The target is invasion protein IalB from Rhodobacterales.

Target sequence: MKVELKVDAAMTRLMIALLISCLPATGVLAEWAMRPPKAGDDNGSAVVQNAEGHRLKIGCGNGGSIAISLTPDTRPADLKFVGDGAVIYFRVDGGRPLQMPATCGTQGCYQDFMLGGEPWPISQMRAITSALRVGSSVDVLLGGKIMSRFDLSGSSAALSELEARTQCDGL

Starting minibinder sequence: MIYKVRFQLQFSKPKEFLVDVSDLDDFKAKSKAHLENEEGYVVNEISASIIETKDGPKFSAKAIVKLSPDDEDNYLVIAILEPA

Every interface here is a computer-generated model, and every effect on binding is predicted from those models rather than measured.

## Candidate 1

Changing the binder's glutamine 10 to isoleucine, lysine 62 to phenylalanine and isoleucine 80 to tyrosine is predicted to diminish binding greatly. In the starting design, Gln10 rests against the target's Ala67 and Phe113, Lys62 forms salt bridges with its Asp84 and Asp112, and Ile80 grazes its Gly117. The candidate cannot be placed reliably, so its contacts are unknown, but phenylalanine has no charge to offer those aspartates. The starting design remains the current lead.

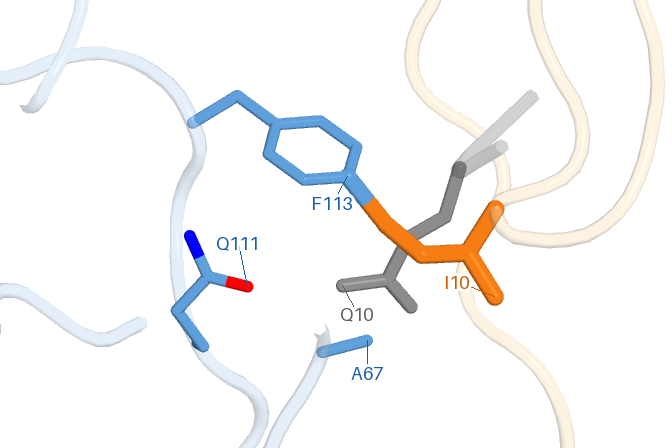
Binder glutamine 10 to isoleucine near target Ala67, Gln111 and Phe113, with the old side chain gray, the new one orange and target residues blue. Throughout, dashed lines are the polar contacts of just the one model drawn; a bond that most other predictions lack is treated as absent in the text.

## Candidate 2

With isoleucine 64 to valine alone, predicted affinity is essentially unchanged. Both side chains reach from the binder's fourth strand to the target's Gln107 and Tyr110, so isoleucine's extra carbon seems dispensable. Elsewhere, binder Asp73 loses its salt bridge to target Lys57. The mutation is not kept.

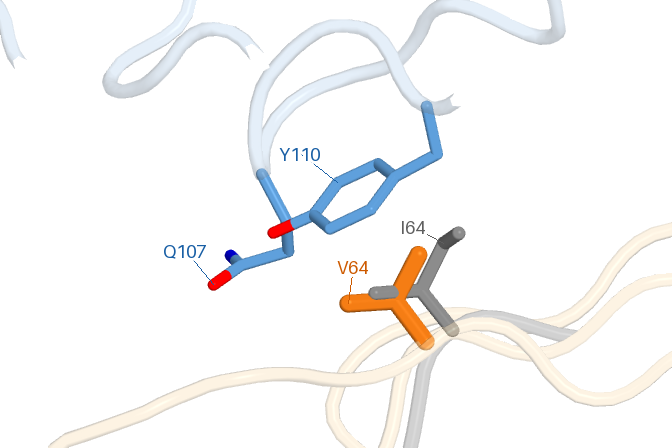
Isoleucine 64 to valine, beside target Gln107 and Tyr110.

## Candidate 3

This candidate combines isoleucine 64 to leucine, aspartate 73 to glutamine and leucine 76 to alanine, and computed binding goes down sharply. In the current lead, Asp73 pairs with the target's Arg35 and Lys57, while Leu76 nestles against its Thr103, Tyr110 and Phe113. No trustworthy complex emerges. Removing both a charge and a hydrophobic contact is a plausible cause, though reshaping position 64 may contribute.

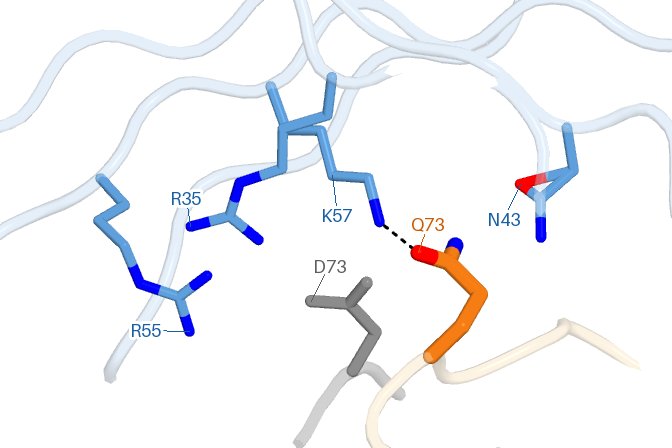
Aspartate 73 to glutamine, with target Arg35, Arg55 and Lys57.

## Candidate 4

Glutamine 10 to phenylalanine, isoleucine 51 to serine and tyrosine 75 to tryptophan are together strongly disfavored by the calculation. Phe10 adds target Gly61 to glutamine's contacts, and Trp75 lies more fully against target Lys57, while Ser51 gives up a faint contact with target Gly116 and Gly117. Meanwhile, binder Phe11 pulls away from target Gly59, Cys60 and Ala67. A larger side chain may gain contacts at its neighbor's expense.

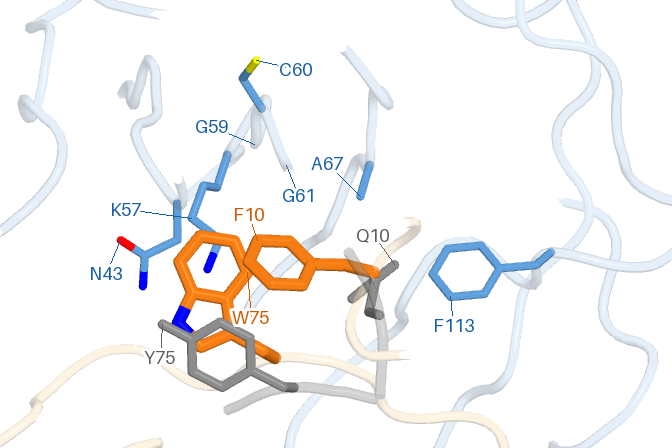
Glutamine 10 to phenylalanine and tyrosine 75 to tryptophan, with target Lys57, Gly61, Ala67 and Phe113.

## Candidate 5

After leucine 9 to phenylalanine, isoleucine 51 to valine and tyrosine 75 to phenylalanine, predicted affinity falls. These positions at most brush the target, before or after. Binder Gln8 gains target Met114, but Phe11 loses target Gly59, Ser65 and Ala67, which suggests that peripheral mutations can unsettle the loop carrying it.

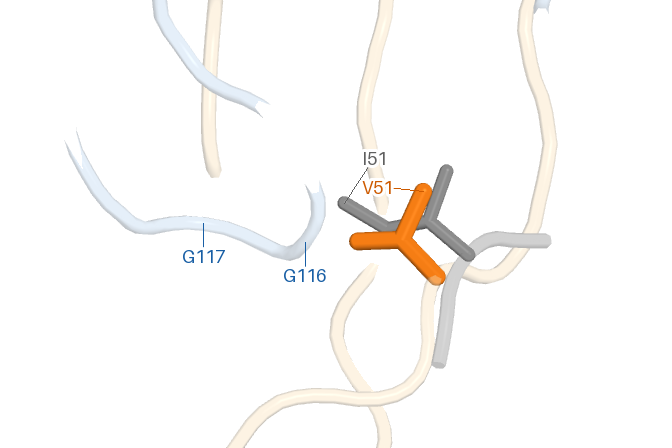
Isoleucine 51 to valine, near target Gly116 and Gly117.

## Candidate 6

The mutations are phenylalanine 11 to lysine, asparagine 44 to aspartate and tyrosine 75 to lysine, and predicted affinity decreases steeply. Phe11 covers a target patch made of Asn43, Gly59, Cys60, Gly61, Ser65 and Ala67. Lys11 keeps only Ser65, reaching instead to the target's Phe113 and Trp120 backbone. Asp44 still touches target Gln107, but Lys75 brings a positive charge close to target Lys57. Both the uncovered patch and the repulsion could hurt.

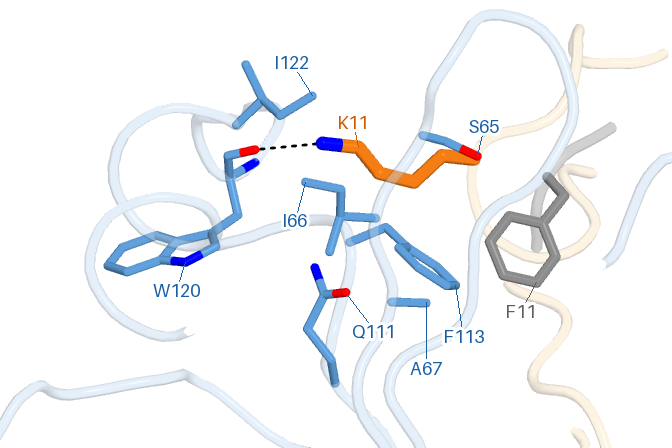
Phenylalanine 11 to lysine, with target Ser65, Ala67, Phe113 and Trp120.

## Candidate 7

Combining glutamine 10 to isoleucine, aspartate 73 to lysine and leucine 76 to glutamine is predicted to diminish binding severely. The new arrangement is too uncertain to interpret, so only the old contacts offer clues. Lys73 would face the target's positive Arg35 and Lys57, and Gln76 would put a polar amide against its aromatic Tyr110 and Phe113.

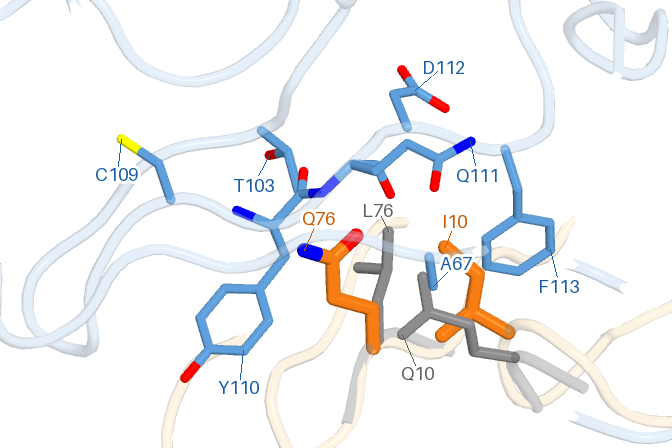
Leucine 76 to glutamine and glutamine 10 to isoleucine, overlaid on the current lead's pose near target Ala67, Tyr110 and Phe113.

## Candidate 8

With glutamine 10 to alanine, lysine 62 to leucine and aspartate 73 to glutamine, computed binding goes far down. The model finds no dependable docking. Ala10 offers less surface to target Ala67 and Phe113, and the other mutations neutralize side chains that pair with separate charged sites on the target. Losing both sets of salt bridges is a likely burden.

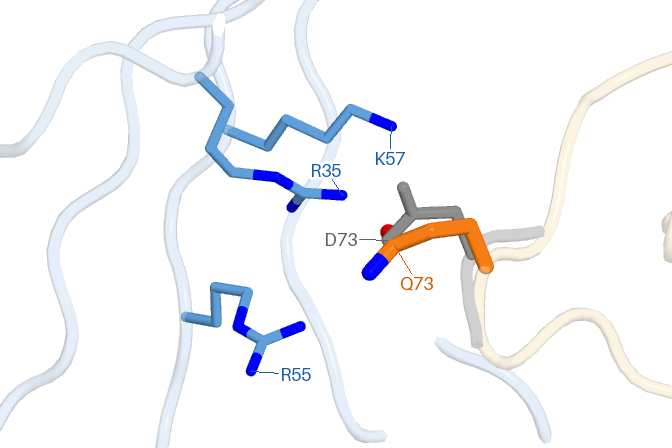
Aspartate 73 to glutamine, overlaid on the current lead's pose near target Arg35, Arg55 and Lys57.

## Candidate 9

Glutamate 45 to methionine, lysine 62 to glutamate and leucine 76 to glutamine make a candidate heavily disfavored by the calculation. In the current lead, Glu45 hydrogen-bonds to target Thr106 and to the backbone there and at Gln107, a role methionine is ill suited to. Glu62 would also confront target Asp84 and Asp112 with their own charge. With no reliable structure, these explanations remain inferences.

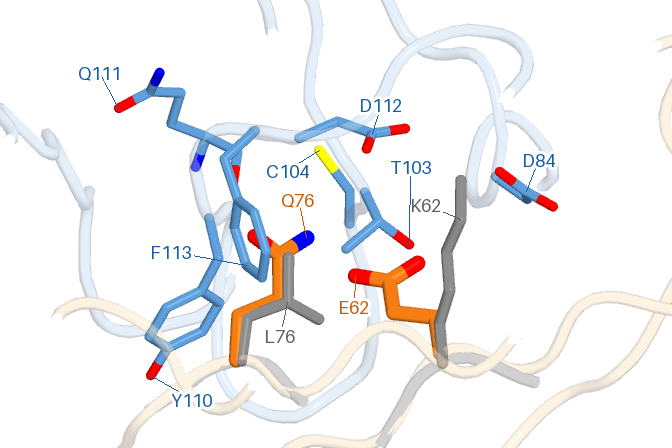
Leucine 76 to glutamine and lysine 62 to glutamate, overlaid on the current lead's pose near target Asp84, Tyr110, Asp112 and Phe113.

## Candidate 10

This candidate combines asparagine 44 to leucine, isoleucine 64 to valine and leucine 67 to lysine, and predicted affinity rises. Leu44 keeps the contact with target Gln107, and Val64 those with target Gln107 and Tyr110. Loop position 67, previously without a steady partner, now forms a salt bridge with target Asp41. Since Val64 alone makes little difference, the gain probably comes from this bridge, from Leu44, or from both. All three mutations carry forward into the current lead.

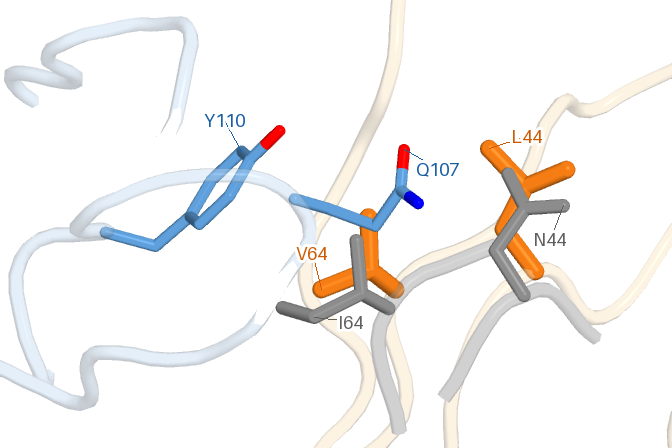
Isoleucine 64 to valine and asparagine 44 to leucine, beside target Gln107 and Tyr110.

## Candidate 11

On its own, glutamine 10 to glutamate is predicted to boost binding. The side chain keeps its size and still lies against target Ala67 and Phe113. Target Lys57 switches binder partners, leaving Asp73 and hydrogen-bonding to the Asn74 backbone. Added negative charge may suit this lysine's surroundings, although the contacts do not clearly explain the gain. This candidate becomes the current lead.

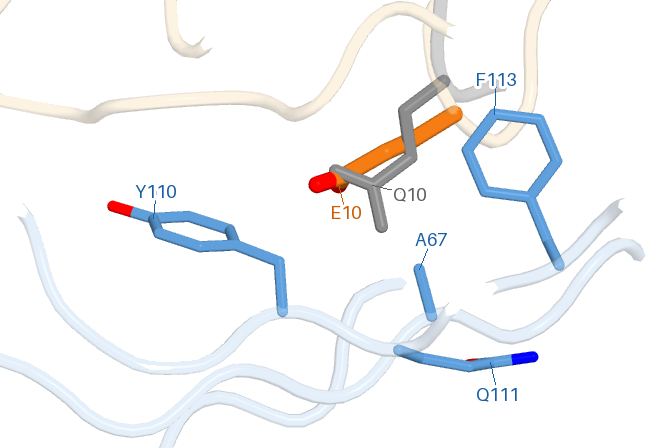
Glutamine 10 to glutamate, with target Ala67, Tyr110, Gln111 and Phe113.

## Candidate 12

With leucine 9 to lysine, phenylalanine 11 to methionine and valine 19 to alanine, computed binding goes up. Met11 retains target Gly59, Cys60 and Ala67, adds Asn43, and releases Gly61, Ser65 and Ile66. Lys9 only skims the target, position 19 has no steady contact either way, and binder Leu76 gains target Thr103. Flexible, nonpolar methionine may fit this patch of small residues better than a rigid ring, but its effect is not isolated. The current lead takes all three mutations.

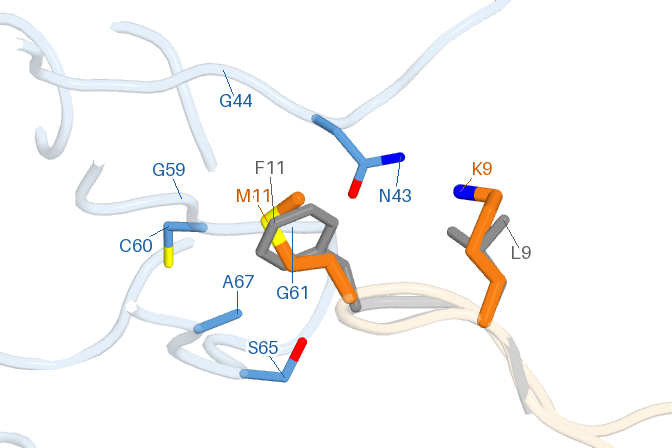
Phenylalanine 11 to methionine and leucine 9 to lysine, with target Asn43, Gly59, Cys60 and Ala67.

## Candidate 13

After glutamate 10 to alanine, methionine 11 to lysine and glutamate 45 to aspartate, predicted affinity falls sharply. The binder's placement is uncertain, but each mutation has a plausible cost. Ala10 removes the newly favored glutamate, Lys11 puts a charge where methionine covers target Gly59 and Cys60, and Asp45 may be too short for the hydrogen bonds to target Thr106 and Gln107.

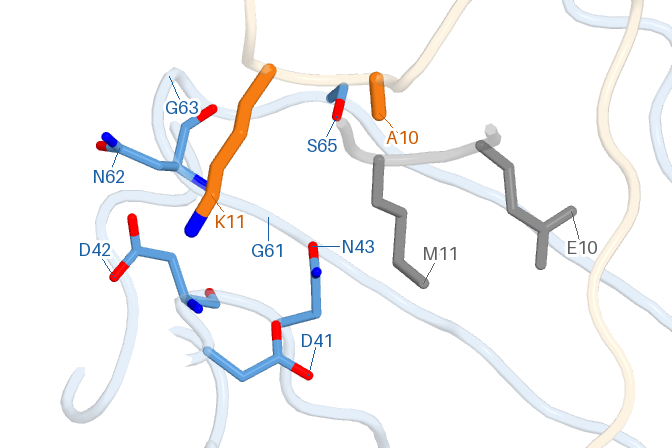
Methionine 11 to lysine and glutamate 10 to alanine, overlaid on the current lead's pose near target Asn43, Gly61 and Ser65.

## Candidate 14

Glutamate 10 to glycine, lysine 62 to arginine and valine 64 to leucine are together predicted to diminish binding greatly. Gly10 loses target Ala67 and scarcely reaches Phe113. Arg62 keeps the salt bridge to target Asp112 and hydrogen-bonds to Thr103, but loses the bridge to Asp84. Leu64 has the same partners as valine. The missing side chain at position 10 and the altered charge pairing are the likelier causes; preserving a charge need not preserve its geometry.

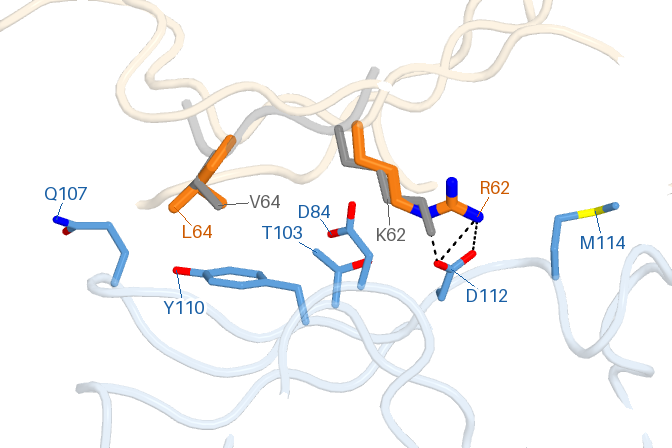
Lysine 62 to arginine and valine 64 to leucine, with target Asp84, Thr103, Tyr110 and Asp112.

## Candidate 15

The mutations are lysine 54 to tyrosine, lysine 62 to arginine and aspartate 73 to serine, and predicted affinity decreases by a wide margin. In the current lead, Lys54 pairs with target Glu118, and Asp73 with target Arg35 and Arg55. No convincing complex is available to inspect, but neither tyrosine nor serine can form those salt bridges, and Arg62 may add to the cost.

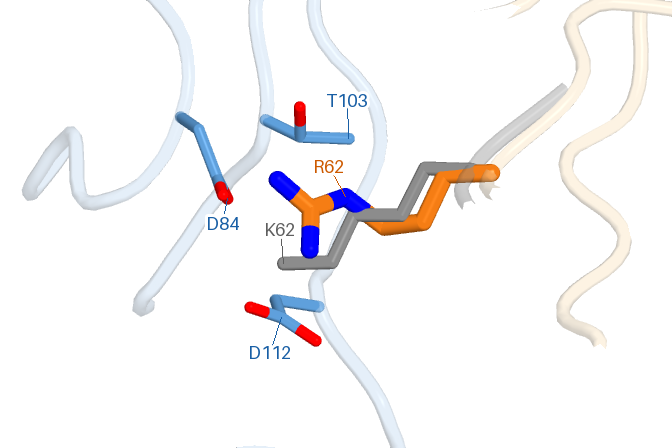
Lysine 62 to arginine, overlaid on the current lead's pose near target Asp84, Thr103 and Asp112.

## Candidate 16

Lysine 9 to leucine, glutamate 45 to histidine and aspartate 73 to glutamate are jointly disfavored by the calculation. Position 9 stays marginal, and Glu73 remains well paired, keeping target Arg35 and exchanging Arg55 for Lys57. His45, however, loses glutamate's hydrogen bonds to target Thr106 and Gln107, and binder Met11 slips off target Gly59 and Cys60. These losses seem to outweigh a new salt bridge between binder Glu10 and target Lys57.

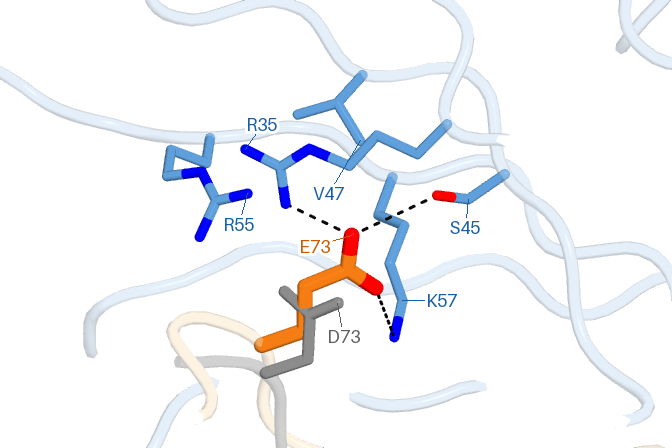
Aspartate 73 to glutamate, with target Arg35, Ser45, Arg55 and Lys57.

## Candidate 17

With methionine 11 to asparagine, valine 64 to leucine and asparagine 74 to leucine, computed binding goes down. Asn11 hydrogen-bonds to the target backbone at Gly59 and Ser65 but loses Ala67. Leu64 keeps valine's partners, while Leu74 touches target Tyr110 without asparagine's hydrogen bond to it. Binder Glu45 also loses its bond to the target's Thr106 backbone. The new polar contacts may not repay these losses and the cost of shedding water.

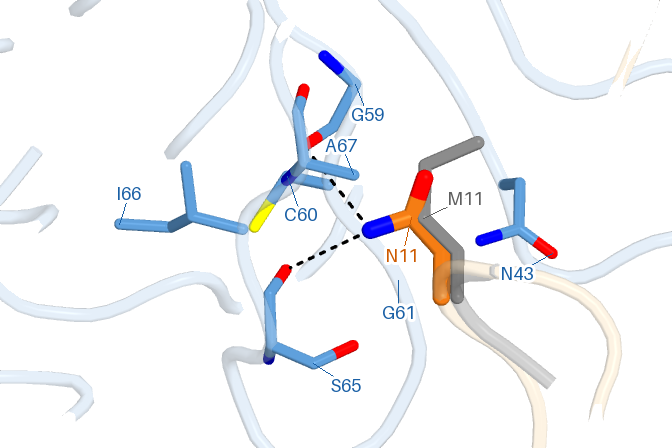
Methionine 11 to asparagine, with target Asn43, Gly59, Cys60 and Ser65.

## The final design

Candidate 12 is the best design overall, with predicted affinity far above that of the start. It carries leucine 9 to lysine, glutamine 10 to glutamate, phenylalanine 11 to methionine, valine 19 to alanine, asparagine 44 to leucine, isoleucine 64 to valine and leucine 67 to lysine.

Final sequence: MIYKVRFQKEMSKPKEFLADVSDLDDFKAKSKAHLENEEGYVVLEISASIIETKDGPKFSAKAVVKKSPDDEDNYLVIAILEPA

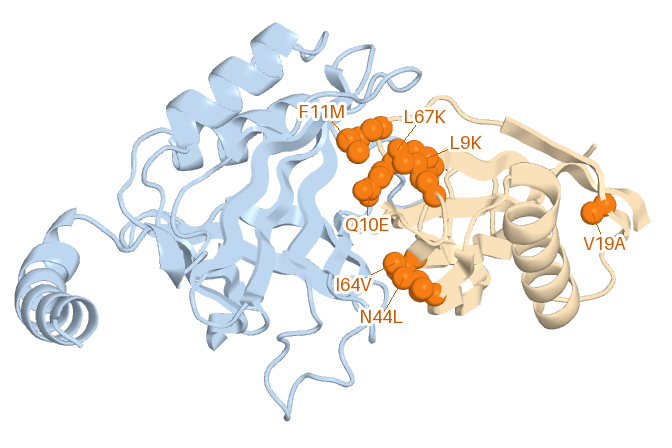
The final complex, with the target pale blue, the binder pale orange and side chains that differ from the start as orange spheres.

## What this target wants

The predictions favor nonpolar cover for the target's Tyr110 and Phe113, supplied by binder Leu76, Ile78 and either valine or isoleucine at position 64. They also favor a hydrophobic side chain at binder position 11, methionine in the best design, over target Gly59, Cys60 and Ala67. Next to it, glutamate at position 10 is the only improvement isolated by a single mutation.

Around these contacts, the favored designs match the target's charges locally. Binder Lys62 meets target Asp84 and Asp112, Lys54 meets target Glu118, Lys67 meets target Asp41, and Asp73 meets target Arg35 and Arg55. Binder Glu45 supplies hydrogen bonds to the target loop at Thr106 and Gln107, with Leu44 resting alongside, and binder Asn74 bonds to target Tyr110.

The predictions argue against removing or reversing the binder's charges at 62 and 73, replacing Glu45, or making position 76 small or polar. Candidates with a tiny or hydrophobic residue at 10, lysine or asparagine at 11, arginine at 62 or leucine at 64 are also disfavored. All these warnings come from combined mutations, so each marks a likely risk whose individual cost is unknown.